Designing a minibinder against a MaoC-like domain-containing protein

The target is a MaoC-like domain-containing protein from a Chloroflexota bacterium.

Target sequence: MTSEMQRRQAGVWGCPPVFYLPGGWMGSTESRQAAGLRAPALSGGKHMALQPTFEAVKEGDQLPTVTLNCDSQRLVLWAAGSGDYYQIHYDKDFAQATGLPDRITHGALKHAVLGRMLHEWVGEKGRVQRVACQYRGMDMIDKDLIAKGIITAKRTENGQNLVDLEIWTEDPSGQKTTPGTATVALP

Starting binder sequence: MRRRPARVVRLRLSADDSGSDALIRRILRVLQEAERNGDPAELLFPESDSNEVYRAFKAKAGDALDR

Co-folded model of the target and the binder:
Amino acid sequence: MTSEMQRRQAGVWGCPPVFYLPGGWMGSTESRQAAGLRAPALSGGKHMALQPTFEAVKEGDQLPTVTLNCDSQRLVLWAAGSGDYYQIHYDKDFAQATGLPDRITHGALKHAVLGRMLHEWVGEKGRVQRVACQYRGMDMIDKDLIAKGIITAKRTENGQNLVDLEIWTEDPSGQKTTPGTATVALP
Amino acid sequence: MRRRPARVVRLRLSADDSGSDALIRRILRVLQEAERNGDPAELLFPESDSNEVYRAFKAKAGDALDR
């Protein structure tokens, strides 16, 4: 903690507004969530996300998936935004010289995709408390990265309704390249 | 038979940082090191501001996550 300055966030996630998830919640599954947690505004392309509740979810439920194609532009965007310019992520010749078949996706991007899946799922009244994973596999450039999750337990702790999950990313062959666990709080 | 303890790189996150850039760089450095070492990484959001931290992170790298 470098200082005690308060972060002021007019962002879309602090009390997640009903702007809904940047394409993820609705776009990743094509599912309709316009059943609306509120009266809809006339906004083209925005969708109301359904608010999951502790009562309504159960062990074994699967989360809506999030899929991103990790093309060269996405990897360059992540490198610039993150400051991680290690050349295996954007320089094919360098990646091959280190023994890789081609460029690979940043581990932190995979962690962030899991975070996106969770934050988009838990909705305006939910909170992500923990996101943990291990970077077990490589996710190659120009392939889909698919984030998935499944509820493994429900518990009440200190007045909070907590849901534990197994989470992971898959490559197109279905291999779990970034396995992990998460905990969220639901209303 | 005794299992070896898993090495877990943990970062406890708070919006009470001096600036969004410093916090985001710290998160990214921790995750990058965990990847290099093959260690699990764990991000903890113990306070109600976890969504604000995620939004700040996404705003910095947003097109990479949104497209």

All structures and effects described here come from computation, and none has been measured experimentally.

What does E42D/R67S do to the starting binder? It lowers predicted affinity. D42 keeps the salt bridge to target R130, while S67 trades a backbone hydrogen bond with target R74 for a hydrogen bond to R116. The shorter aspartate may hold its partner less comfortably, but the pose shifts and either replacement could be responsible.

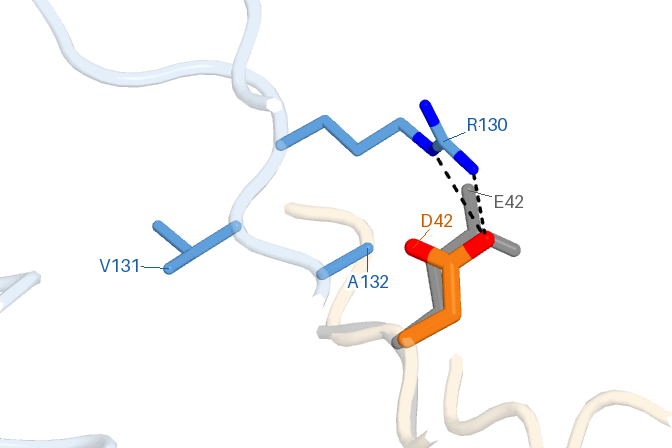
E42D beside target R130, V131 and A132, with the old side chain in gray, the new one in orange and target residues in blue. These views use one predicted model apiece and draw its polar contacts as dashes; a bond that most other predictions lack is treated as absent in the text.

How does P40Q/A64Q compare with the start? It ranks worse. Binder position 40 moves from target Q134 to A132 and C133, and Q64 retains alanine's contacts with target R74, L77 and W78. Binder F57 and L65 lose target W78 and V113, respectively, so the longer glutamine at 64 may unsettle their helix.

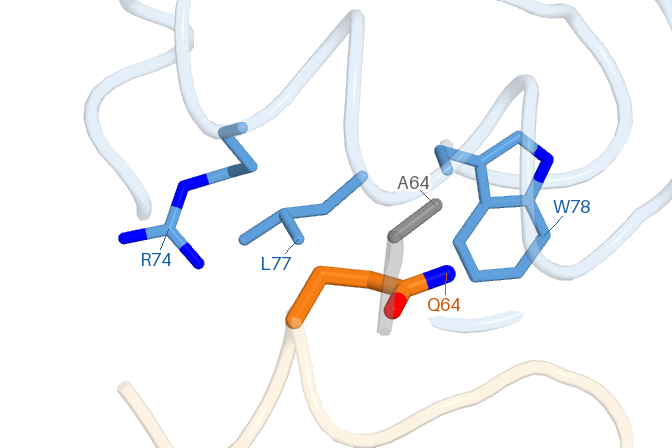
A64Q with target R74, L77 and W78.

And A15W/P40E, also made from the start? This mutant is a better predicted binder and becomes the running best. Binder position 15 has no lasting target contact before or after. E40 lies along target A132, C133 and Q134, where proline met only Q134. That broader contact is a plausible cause, though an indirect effect of W15 cannot be excluded.

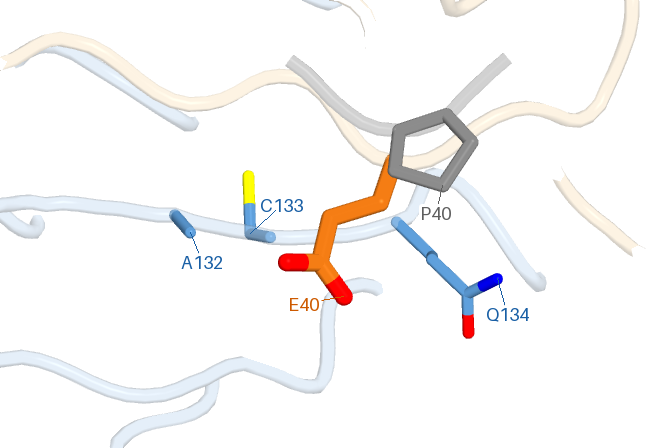
P40E with target A132, C133 and Q134.

Does E47S/L65F change the ranking? It is predicted to be neutral, so the running best stands. F65 adds target L68 to the hydrophobic patch that leucine already reached, L109, A112 and V113. S47 gives up both packing and a backbone hydrogen bond with target R127. The gain and loss may cancel, or both may matter little.

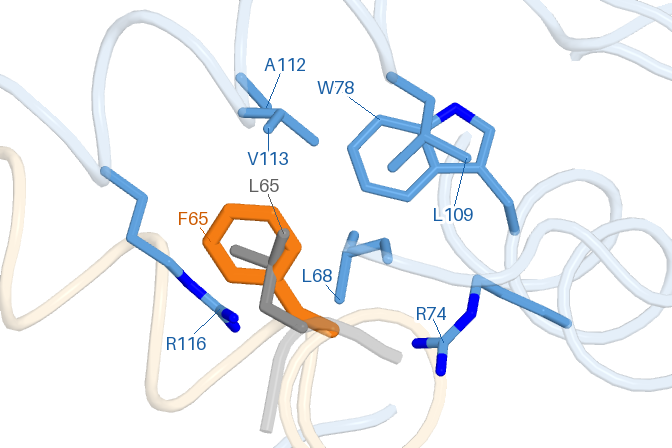
L65F among target L68, R74, W78, L109, A112, V113 and R116, with the old binder laid onto the new pose.

What follows from A41Q/L43M, in the binder strand that pairs with the target? Predicted affinity is far lower. The backbone hydrogen bonds to target C133 and V131 survive, M43 still meets target H111, and Q41 adds a hydrogen bond to that histidine. These contacts do not explain the drop, though longer side chains may crowd the paired strands.

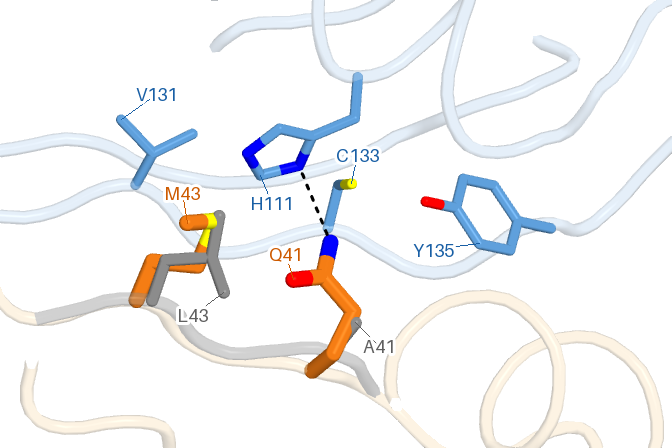
A41Q/L43M with target H111, V131, C133 and Y135, the old binder overlaid on the new pose.

How does the loop after that strand respond to P46L/E47V? The mutant ranks far worse. L46 loses proline's faint contact with target R127, and V47 only grazes that arginine, without the backbone hydrogen bond E47 made. Removing proline's constraint while adding a branched valine may alter the loop's shape.

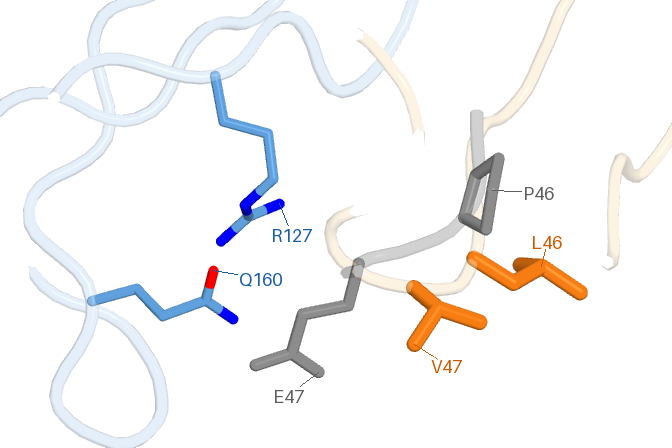
P46L/E47V with target R127 and Q160.

What is expected of E35D/A61V? It is expected to help, and both replacements join the running best. D35 keeps the hydrogen bond to the target G107 backbone and the contact with Y135, and now also nestles against G107. V61 stays on target W78, which binder L28 now reaches too. A shorter acid may seat the first helix more closely, while valine offers tryptophan more nonpolar surface; their shares cannot be separated.

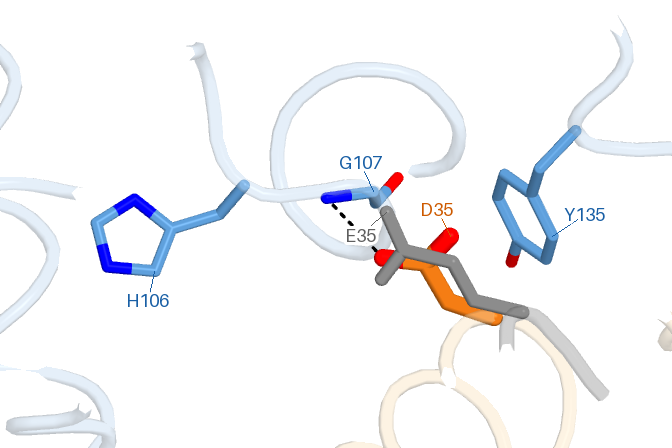
E35D with target H106, G107 and Y135.

Where does A41G/L43D rank? It is a far poorer predicted binder, with no reliable placement on the target. Binder A41 and L43 had paired through their backbones with target C133 and V131. Glycine and aspartate both tend to form strands poorly, and aspartate puts a charge where a hydrophobic group sat, so the pairing probably suffers.

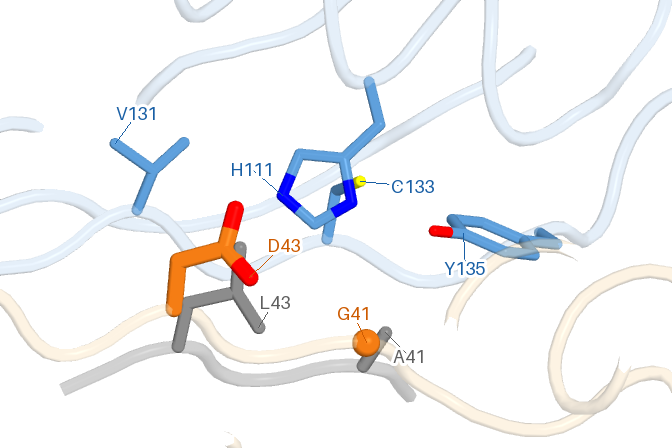
A41G/L43D with target H111, V131, C133 and Y135.

What happens with F57A/R67Y? Predicted affinity is about the same, and neither replacement is kept. A57 loses the ring's contacts with target W78 and A112. Y67 preserves arginine's hydrogen bonds to target Q73 and R74, adds one to D71, and rests against all three and L77. Packing gained at the binder's end may offset that lost from its helix.

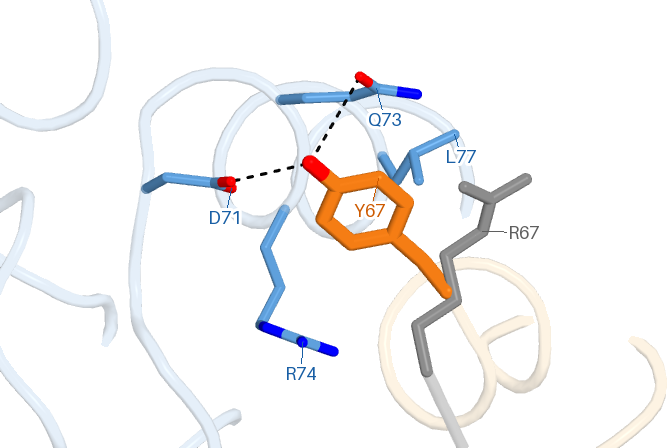
R67Y with target D71, Q73, R74 and L77.

How does F45Y/L65I fare? It ranks better and becomes the running best. Y45 maintains the backbone pairing with target Q129 and extends its packing to H119 and V128. I65 leaves target A112 and V113 for W78, keeping its backbone hydrogen bond to R116. Tyrosine may suit this partly polar site, and isoleucine may fit well against tryptophan, but neither is tested alone.

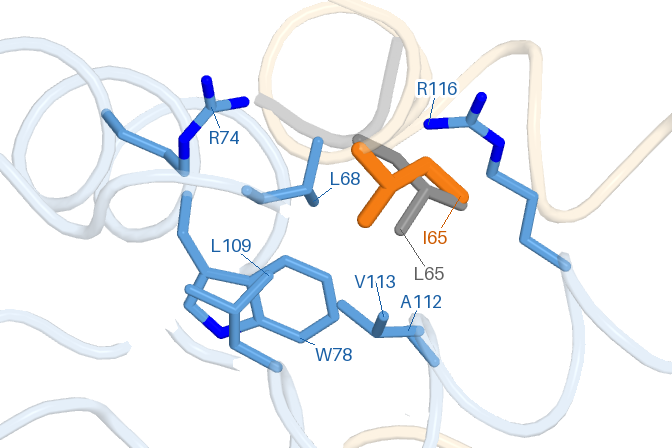
L65I among target L68, R74, W78, L109, A112, V113 and R116.

Does L44I/K58E make a difference? It ranks about level and is not carried forward. Binder K58 only skimmed target E120, whereas E58 forms a salt bridge with target R116. Meanwhile I44 loses most of leucine's contact with target R130. An exposed salt bridge competes with water, which may limit its value here.

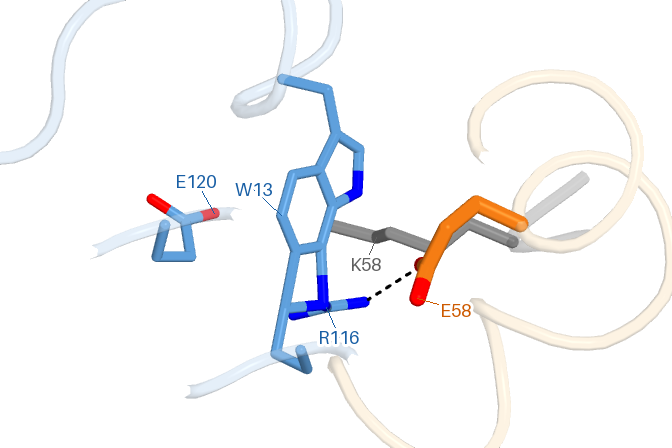
K58E with target W13, R116 and E120.

What does D35E/A64V do? It is predicted to be strongly deleterious. E35 still hydrogen-bonds to target G107 but no longer packs against it. V64 adds packing with target R74, yet binder V61 loses target G81 and S82, and binder D63 loses target L77. Valine may wedge the second helix away, and undoing the earlier replacement at 35 may add to the cost.

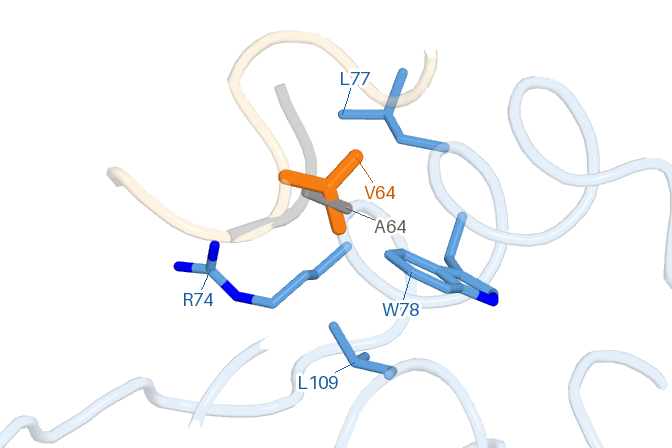
A64V with target R74, L77, W78 and L109.

How does L31V/R67K compare with the running best? Its predicted affinity is similar, so it is set aside. V31 keeps target A108 and exchanges H111 for G107 and Y135. K67 loses arginine's links to target D71, Q73, R74 and L77, and merely brushes R116. This suggests that those terminal contacts are dispensable, unless the new packing compensates.

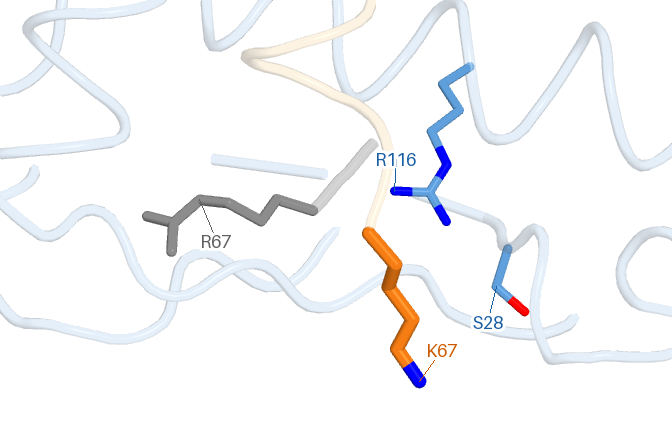
R67K with target S28 and R116, the old binder overlaid on the new pose.

What if A6S/R67E reverses the charge of the terminal side chain? The effect is predicted to be neutral, leaving the running best in place. Binder position 6 remains at the fringe of target Q134. E67 leaves the site around target D71 and forms a salt bridge with R116, so the binder's end seems mobile enough to find a partner for either charge.

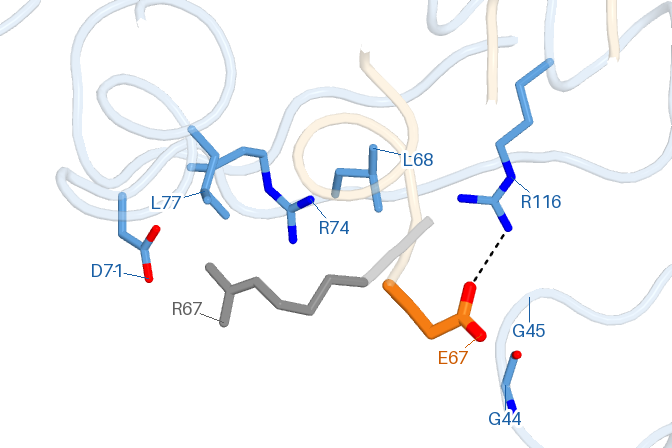
R67E with target G44, G45, L68, D71, R74, L77 and R116.

What comes of adding aromatic rings through L43F/A64F? They are expected to hurt considerably. F43 retains leucine's contacts with target H111 and V131, and F64 adds target G81. However, binder L28, V61 and D63 lose target W78, G81 and L77, respectively. As with the other replacements of binder A64, extra bulk may displace its neighbours, though F43 could also contribute.

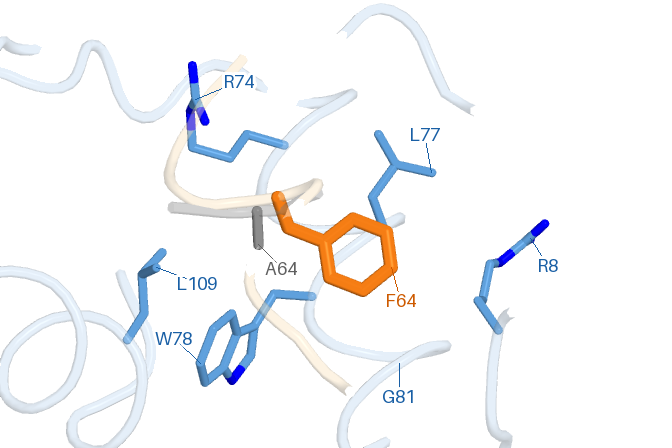
A64F with target R8, R74, L77, W78, G81 and L109.

Where does D63A/R67K land? It ranks about the same and is not adopted. A63 has little of aspartate's contact with target L77. This time K67 preserves the salt bridge to target D71 and the hydrogen bonds to Q73 and R74. Lysine thus appears in neutral mutants with and without these contacts, again suggesting they count for little.

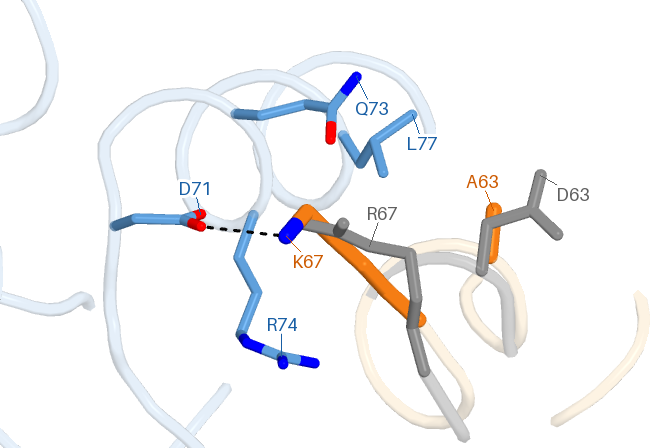
D63A/R67K with target D71, Q73, R74 and L77.

What is the effect of E42Y/E47W? Predicted affinity is much lower, and no dependable bound arrangement emerges. Binder E42 had formed a salt bridge with target R130, and binder E47 had lain against target R127. Bulky, uncharged rings probably suit this arginine-rich edge less well than acids, though there are no trustworthy new contacts to confirm it.

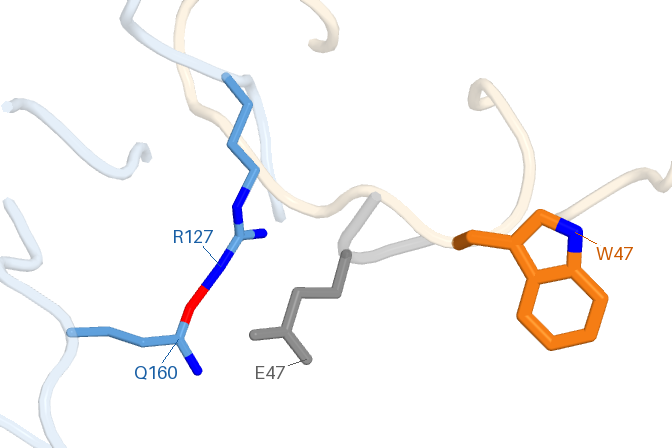
E47W with target R127 and Q160, the mutant laid onto the earlier design's pose.

The best design overall carries A15W/E35D/P40E/F45Y/A61V/L65I. It ranks far better than the start, and its interface is predicted with confidence.

Final binder sequence: MRRRPARVVRLRLSWDDSGSDALIRRILRVLQEADRNGDEAELLYPESDSNEVYRAFKAKVGDAIDR

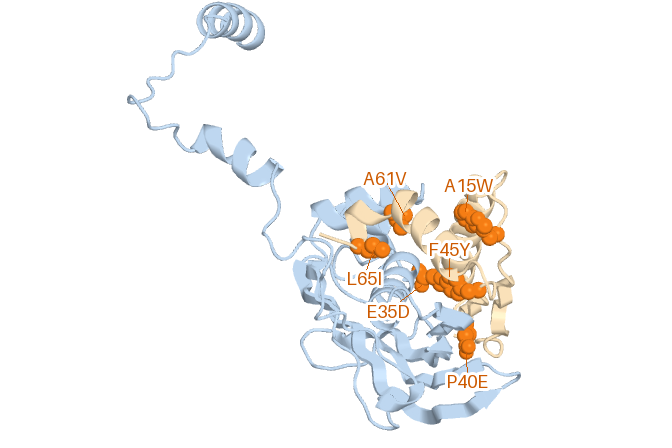
The final complex, with the target in pale blue, the binder in pale orange and side chains that differ from the start as orange spheres.

Because every mutant carries two replacements, preferences at single positions remain inferences. The predictions favor a binder whose positions 41, 43 and 45 pair through the backbone with target C133, V131 and Q129. They favor alanine at 41, leucine at 43 and tyrosine at 45, with glutamate at 40 along the target strand and at 42 facing target R130.

On the binder's helices, the predictions favor a short acid at 35 against target G107, and aliphatic side chains around target W78: leucine at 28, valine at 61, isoleucine at 65 and nothing larger than alanine at 64. Position 67 appears tolerant. The changes to avoid, by these predictions, are enlarging 64, disturbing the A41 and L43 pair, replacing P46 and E47 together with aliphatic residues, and exchanging the acids at 42 and 47 for large rings.